# Varying a minibinder against Death on curing protein

A lone tryptophan, carried on a strand, marked one end of the binding site on the target, Death on curing protein. The rest of the site was mostly helical, with alanines, valines and an isoleucine lying among polar and charged side chains.

Target sequence: MAYRVVWSPKAVEDVEAIAAYIARDSPSYAAAVVQRVIEITSKLSEEAKHGRLIPEIEESTIIEQFAYSYRLIYRIESDIVTVAALIHGKRLLYLTD

Starting binder sequence: SRHPRRVLRRAARYIHGPNPRYQIVRIFARIALAVARRRERGEIGDDDVDEVLDSLERVLDIVEENQ

Co-folded model of the target and the binder:
Amino acid sequence: MAYRVVWSPKAVEDVEAIAAYIARDSPSYAAAVVQRVIEITSKLSEEAKHGRLIPEIEESTIIEQFAYSYRLIYRIESDIVTVAALIHGKRLLYLTD
Amino acid sequence: SRHPRRVLRRAARYIHGPNPRYQIVRIFARIALAVARRRERGEIGDDDVDEVLDSLERVLDIVEENQ
Repeated sequence: MAYRVVWSPKAVEDVEAIAAYIARDSPSYAAAVVQRVIEITSKLSEEAKHGRLIPEIEESTIIEQFAYSYRLIYRIESDIVTVAALIHGKRLLYLTD
Repeated sequence: SRHPRRVLRRAARYIHGPNPRYQIVRIFARIALAVARRRERGEIGDDDVDEVLDSLERVLDIVEENQ
């Protein structure tokens, strides 16, 4: 099954902010992270379900894959995959009790 | 005339467009330009520039392969 992959504006902003932040100390690592994000998202049209459910929430339509230490967050709805966010791996997506 | 100019020129085809995939290429090109400026100031070496440009070229391959 092929999905149509779309990007939320927030996800694009996340990539921009993270890349700029990393590049201050390591331009090579910033490039590697962005490259990995592109590699993952280019395969989501066919492999979106290969990611992992997010452990801190009970939502089967929200999935993650790691780009180095960053979590690439996306949602699968019908035939659409929405790239929703890129966050550091130590950050929780939702607050806990 | 060198590898950097060729890669950046190739990336320039994607800097004008609303497609989010092209926006990511634009972010990458901005990083490459910033790295080139830091090299000119002596803050980093040629190896760092080469790594960034290789990654950009890899990204361009992926974007063009999926068209």

The binder was 67 residues long and faced the target with its second and third helices. All structures and binding effects described here, however plausible, were computed rather than measured. Each variant was compared with its parent, the best design up to that point.

## Phe28Tyr

Predicted affinity fell with Phe28Tyr, in the binder's second helix. Phenylalanine had rested against target Ala31, Val34 and Gln35, whereas the tyrosine variant could not be placed reliably. Its added hydroxyl may have been hard to accommodate on this largely nonpolar patch.

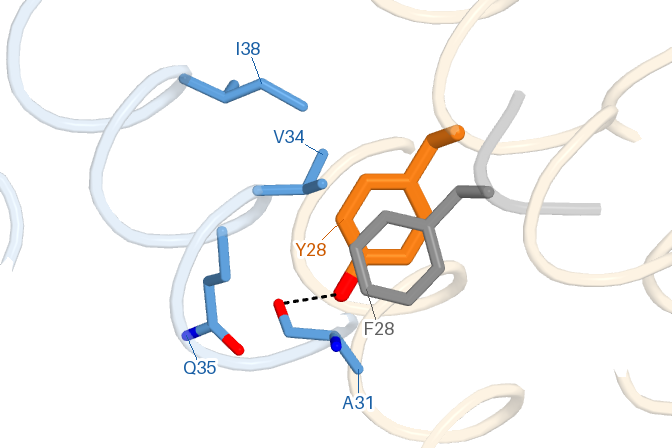
Phe28Tyr, with the old side chain in gray, the new one in orange, and target Ala31, Val34, Gln35 and Ile38 in blue. Throughout, dashed lines are the polar contacts of just the one model drawn; only those that persist from model to model count as bonds in the text.

## Ser55Asp

The variant carrying Ser55Asp, in the third helix, was predicted to bind more weakly. Serine had made a hydrogen bond to target Gln35. No dependable pose emerged for the aspartate variant, so a poor fit for the larger, charged group was only an inference. The starting design remained the parent.

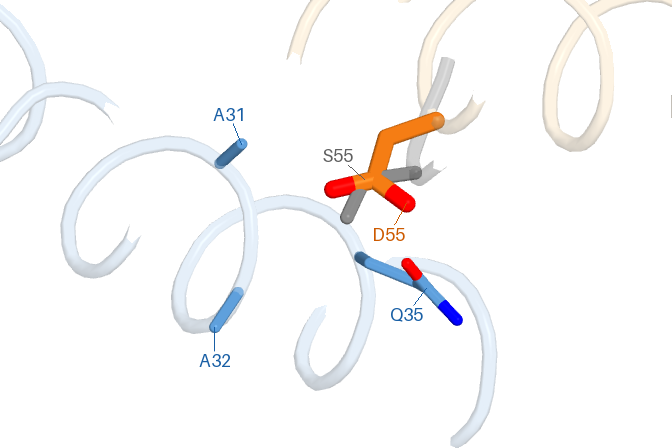
Ser55Asp beside target Ala31, Ala32 and Gln35.

## Arg30Asn and Asp48Glu

When Arg30Asn in the second helix was paired with Asp48Glu in the third, predicted affinity rose. Binder Arg30 had formed a salt bridge with target Glu16, and asparagine kept no lasting contact. Binder Asp48 had only grazed target Ser28, but glutamate lay against Pro27 and Ser28 and hydrogen-bonded to the Ser28 backbone.

Glutamate's extra methylene plausibly supplied the reach, although neither change was tested alone. Both were carried forward.

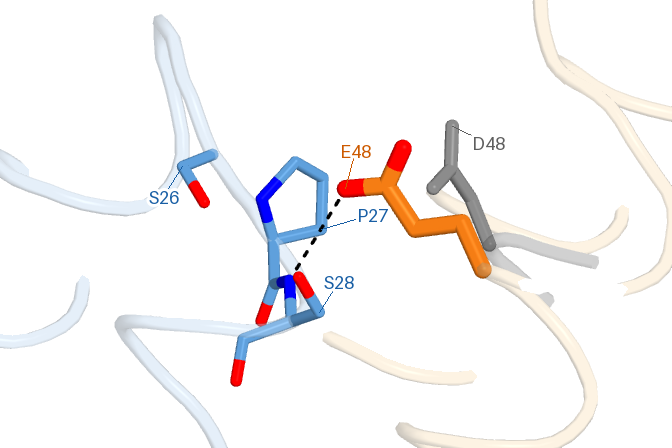
Asp48Glu beside target Ser26, Pro27 and Ser28.

## Phe28Val

Phe28Val was predicted to bind more tightly and became the parent. Valine gave up the ring's contacts with target Ala31, Val34 and Gln35 and made no steady ones of its own. Elsewhere, binder Ile27 gained target Val15, binder Ile31 gained Ala30, and binder Arg38 hydrogen-bonded to the Arg24 backbone. Less bulk may have let the second helix settle against the target, a reading that also fitted the tyrosine result.

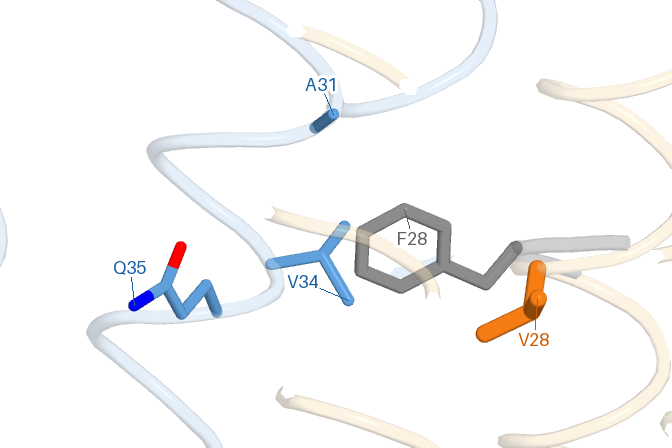
Phe28Val facing target Ala31, Val34 and Gln35.

## Arg38Met and Ser55Ala

Together, Arg38Met and Ser55Ala produced a large fall in predicted affinity. In the second helix, methionine preserved arginine's packing against target Pro27 but lost its hydrogen bond to the Arg24 backbone. Alanine still touched target Ala31 but gave up serine's packing and hydrogen bond with Gln35. Removing these polar groups probably mattered, though the cost could not be divided between them.

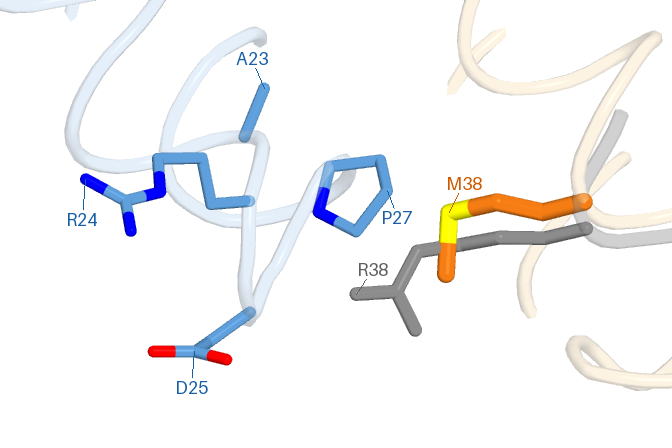
Arg38Met near target Ala23, Arg24, Asp25 and Pro27.

## Arg38Trp and Glu48Thr

The combination of Arg38Trp and Glu48Thr was predicted to bind far more weakly. In the parent, these positions had hydrogen-bonded to the target backbone at Arg24 and Ser28, respectively. The variant's placement was too uncertain to assign contacts. A rigid indole and a short threonine may both have been poor substitutes for long, flexible polar side chains.

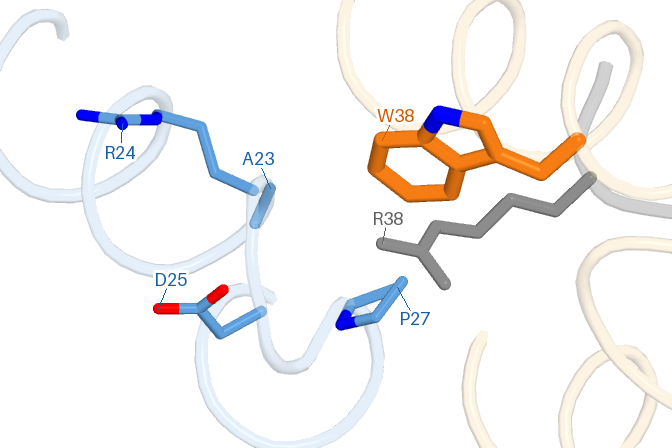
Arg38Trp with target Ala23, Arg24, Asp25 and Pro27.

## Gln23Ser and Leu56Pro

With Gln23Ser in the second helix and Leu56Pro in the third, predicted affinity fell steeply. The glutamine had touched target Val12 and the leucine target Ala31, and the variant yielded no trustworthy pose. Proline lacks the backbone NH that helical hydrogen bonding needs, so a distorted third helix was a reasonable suspect, but the shorter serine could also have contributed.

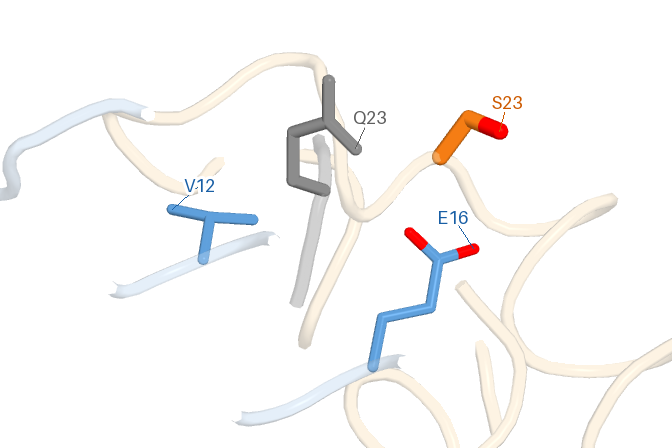
Gln23Ser near target Val12 and Glu16, with the variant laid onto the parent's pose.

## Ile31Arg and Arg38Lys

Much weaker binding was predicted for Ile31Arg with Arg38Lys, both in the second helix. Isoleucine had covered target Ala30 and Ala31, while the new arginine lay against Ala19 and Ala20. Lysine held neither the Arg24 backbone bond nor the Pro27 contact on the target, and binder Leu56 lost target Ala31. Keeping a positive charge at position 38 was thus not enough to preserve its contacts in this pairing.

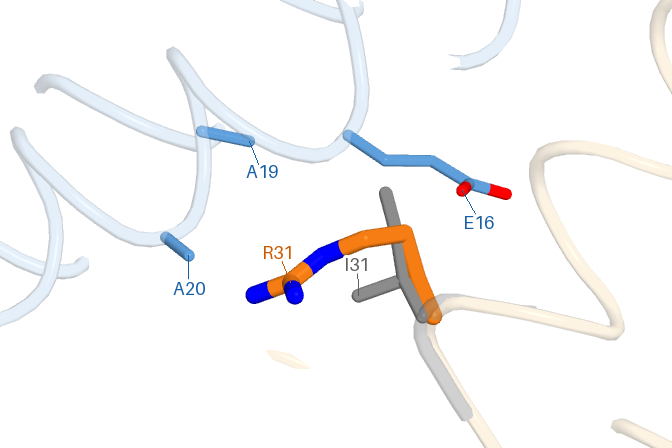
Ile31Arg near target Glu16, Ala19 and Ala20, with the parent laid onto the variant's pose.

## Arg38Asn

Predicted affinity fell sharply with Arg38Asn alone. Asparagine lost the hydrogen bond to the target Arg24 backbone and scarcely reached Pro27. Binder Ile44 picked up a contact with that proline, while binder Ser55 stopped packing against Gln35. This variant isolated position 38 and suggested that a hydrogen-bond donor there also needed arginine's length.

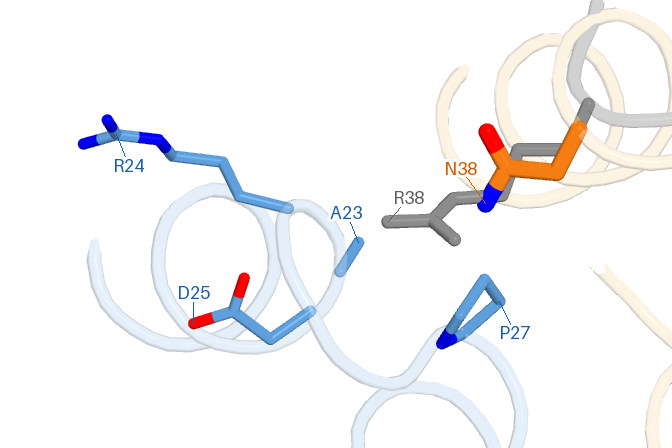
Arg38Asn opposite target Ala23, Arg24, Asp25 and Pro27.

## Ile27Ser

Ile27Ser, in the second helix, left predicted affinity about level and was not kept. Isoleucine had leaned on target Val15 and Glu16, whereas serine only brushed them, along with Ala19 and Val34. Binder Arg26 gained a contact with Glu16, but binder Gln23 lost Val12, Glu48 lost its Ser28 backbone bond, and Ser55 lost its Gln35 packing. The contacts did not explain why these losses cost so little.

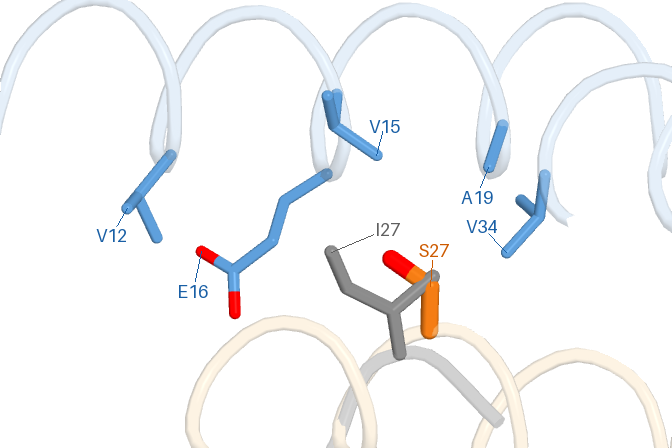
Ile27Ser among target Val12, Val15, Glu16, Ala19 and Val34.

## Arg58Thr

Predicted binding was essentially unchanged by Arg58Thr, in the third helix, and the parent stood. Both side chains packed against target Gln35, a contact that apparently required neither length nor charge.

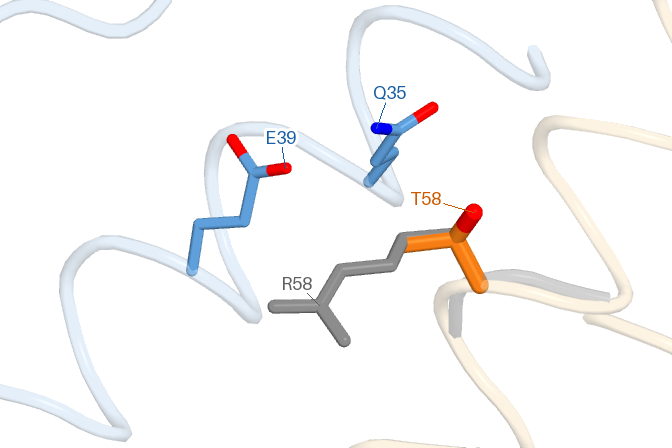
Arg58Thr beside target Gln35 and Glu39.

## Val35Ala

With Val35Ala, in the second helix, predicted affinity rose sharply, and this variant became the parent. Alanine touched target Pro27 just as valine had. Around it, binder Ile24 gained target Val15, binder Val28 reached Val34, and binder Ile31 reached Pro27. In the third helix, Leu56 lost target Ala31 and Val59 lost Val34.

Trimming a branched side chain opposite the rigid proline ring may have let the second helix sit closer. Alanine's strong helical preference could have helped as well.

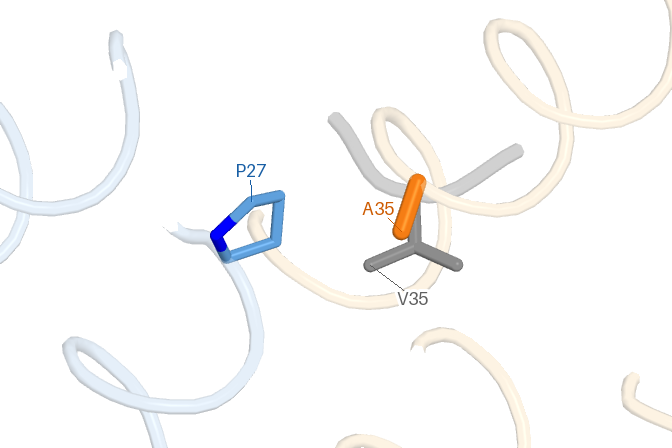
Val35Ala facing target Pro27.

## Arg21Tyr

The Arg21Tyr variant was predicted to bind about as tightly as its parent and was set aside. Arginine, early in the second helix, had only skimmed target Ile38, while tyrosine packed against both Trp7 and Ile38. An aromatic ring suited those neighbours chemically, yet the added contact brought no clear benefit.

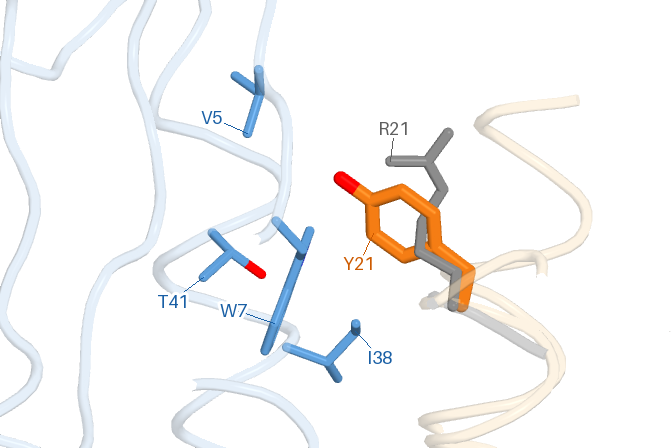
Arg21Tyr near target Val5, Trp7, Ile38 and Thr41.

## Ile62Ala

A large fall in predicted affinity followed Ile62Ala, late in the third helix. Isoleucine had lain against target Ile38 and Glu39, and alanine hardly reached Ile38. Although binder Ile31 gained target Ala31, the far end of the interface loosened: binder Arg38 lost its backbone bond, made to Ala23 in this parent, and Glu48 lost Pro27 and the Ser28 backbone. Hydrophobic bulk at position 62 may therefore have steadied the whole pose.

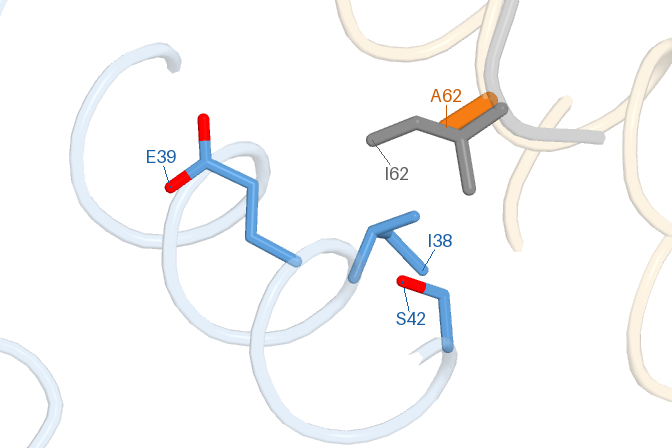
Ile62Ala opposite target Ile38, Glu39 and Ser42.

## Ile31Val and Arg58Asn

Predicted affinity held roughly steady with Ile31Val and Arg58Asn, so neither was carried forward. Valine kept target Pro27 and exchanged Ala30 for Ala23. Asparagine stayed against target Gln35 and added a hydrogen bond to it, but gave up this parent's salt bridge to Glu39. Binder Val52 and Ser55 lost packing against Ala31 and Gln35, respectively. The gains and losses may have balanced.

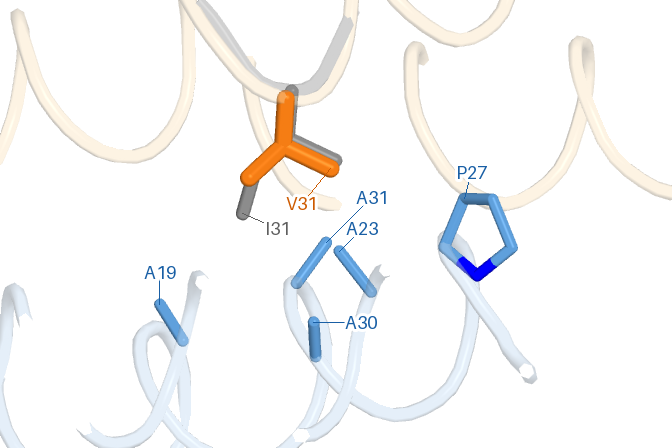
Ile31Val among target Ala19, Ala23, Pro27, Ala30 and Ala31.

## Arg10Glu and Ser55Pro

The variant combining Arg10Glu and Ser55Pro was predicted to bind more weakly. Position 10, in the first helix, had no persistent target contact in either form. Proline retained serine's packing against target Ala31 and Gln35 but lost the Gln35 hydrogen bond.

The second helix also changed partners. Its Arg26 formed a salt bridge with target Glu16, Ile27 gained Val34 and Ile31 gained Ala31, while Ile24 lost Trp7 and Val15, and Val28 lost Val34. The missing hydroxyl or helical strain could have been responsible, though the charge reversal was not ruled out.

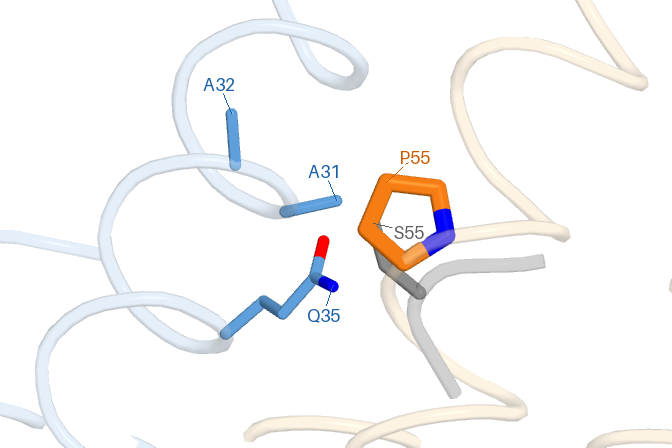
Ser55Pro beside target Ala31, Ala32 and Gln35.

## The final design

The best design overall carried Phe28Val, Arg30Asn, Val35Ala and Asp48Glu. It was predicted to bind far more tightly than the start, and its interface was modelled with confidence.

Final binder sequence: SRHPRRVLRRAARYIHGPNPRYQIVRIVANIALAAARRRERGEIGDDEVDEVLDSLERVLDIVEENQ

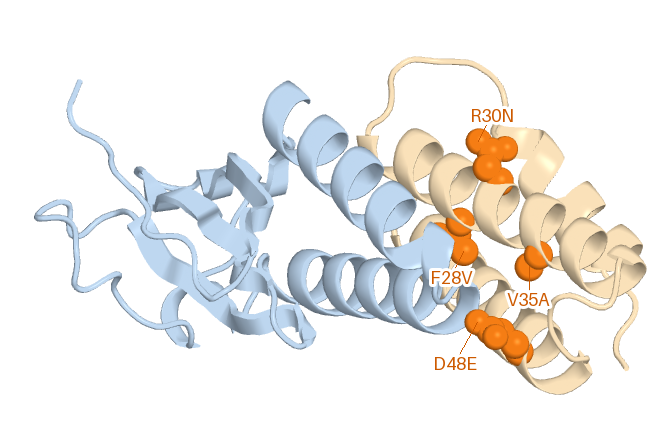
The final complex, with the target in pale blue, the binder in pale orange, and the side chains that differ from the start as orange spheres.

## What this target wants from a binder

The predictions favored small nonpolar side chains at two places on the second helix: binder Val28 against target Val34, and binder Ala35 against Pro27. Larger hydrophobic residues covered one end of the site, with binder Ile24 on target Trp7, Val15 and Ile38, and binder Val59 and Ile62 also on Ile38.

At the other end, they favored long polar side chains able to reach the target backbone: binder Arg38 at Ala23 or Arg24 and, on evidence from paired changes only, Glu48 at Ser28. In between, the small hydroxyl of binder Ser55 suited target Gln35. Binder positions 21, 27 and 58 tolerated the replacements tried.

The predictions argued against aromatic rings at binder position 28, replacing Arg38 or Ser55, and shrinking Ile62 to alanine. Proline in the third helix also looked unfavorable, although it was only tried alongside other changes.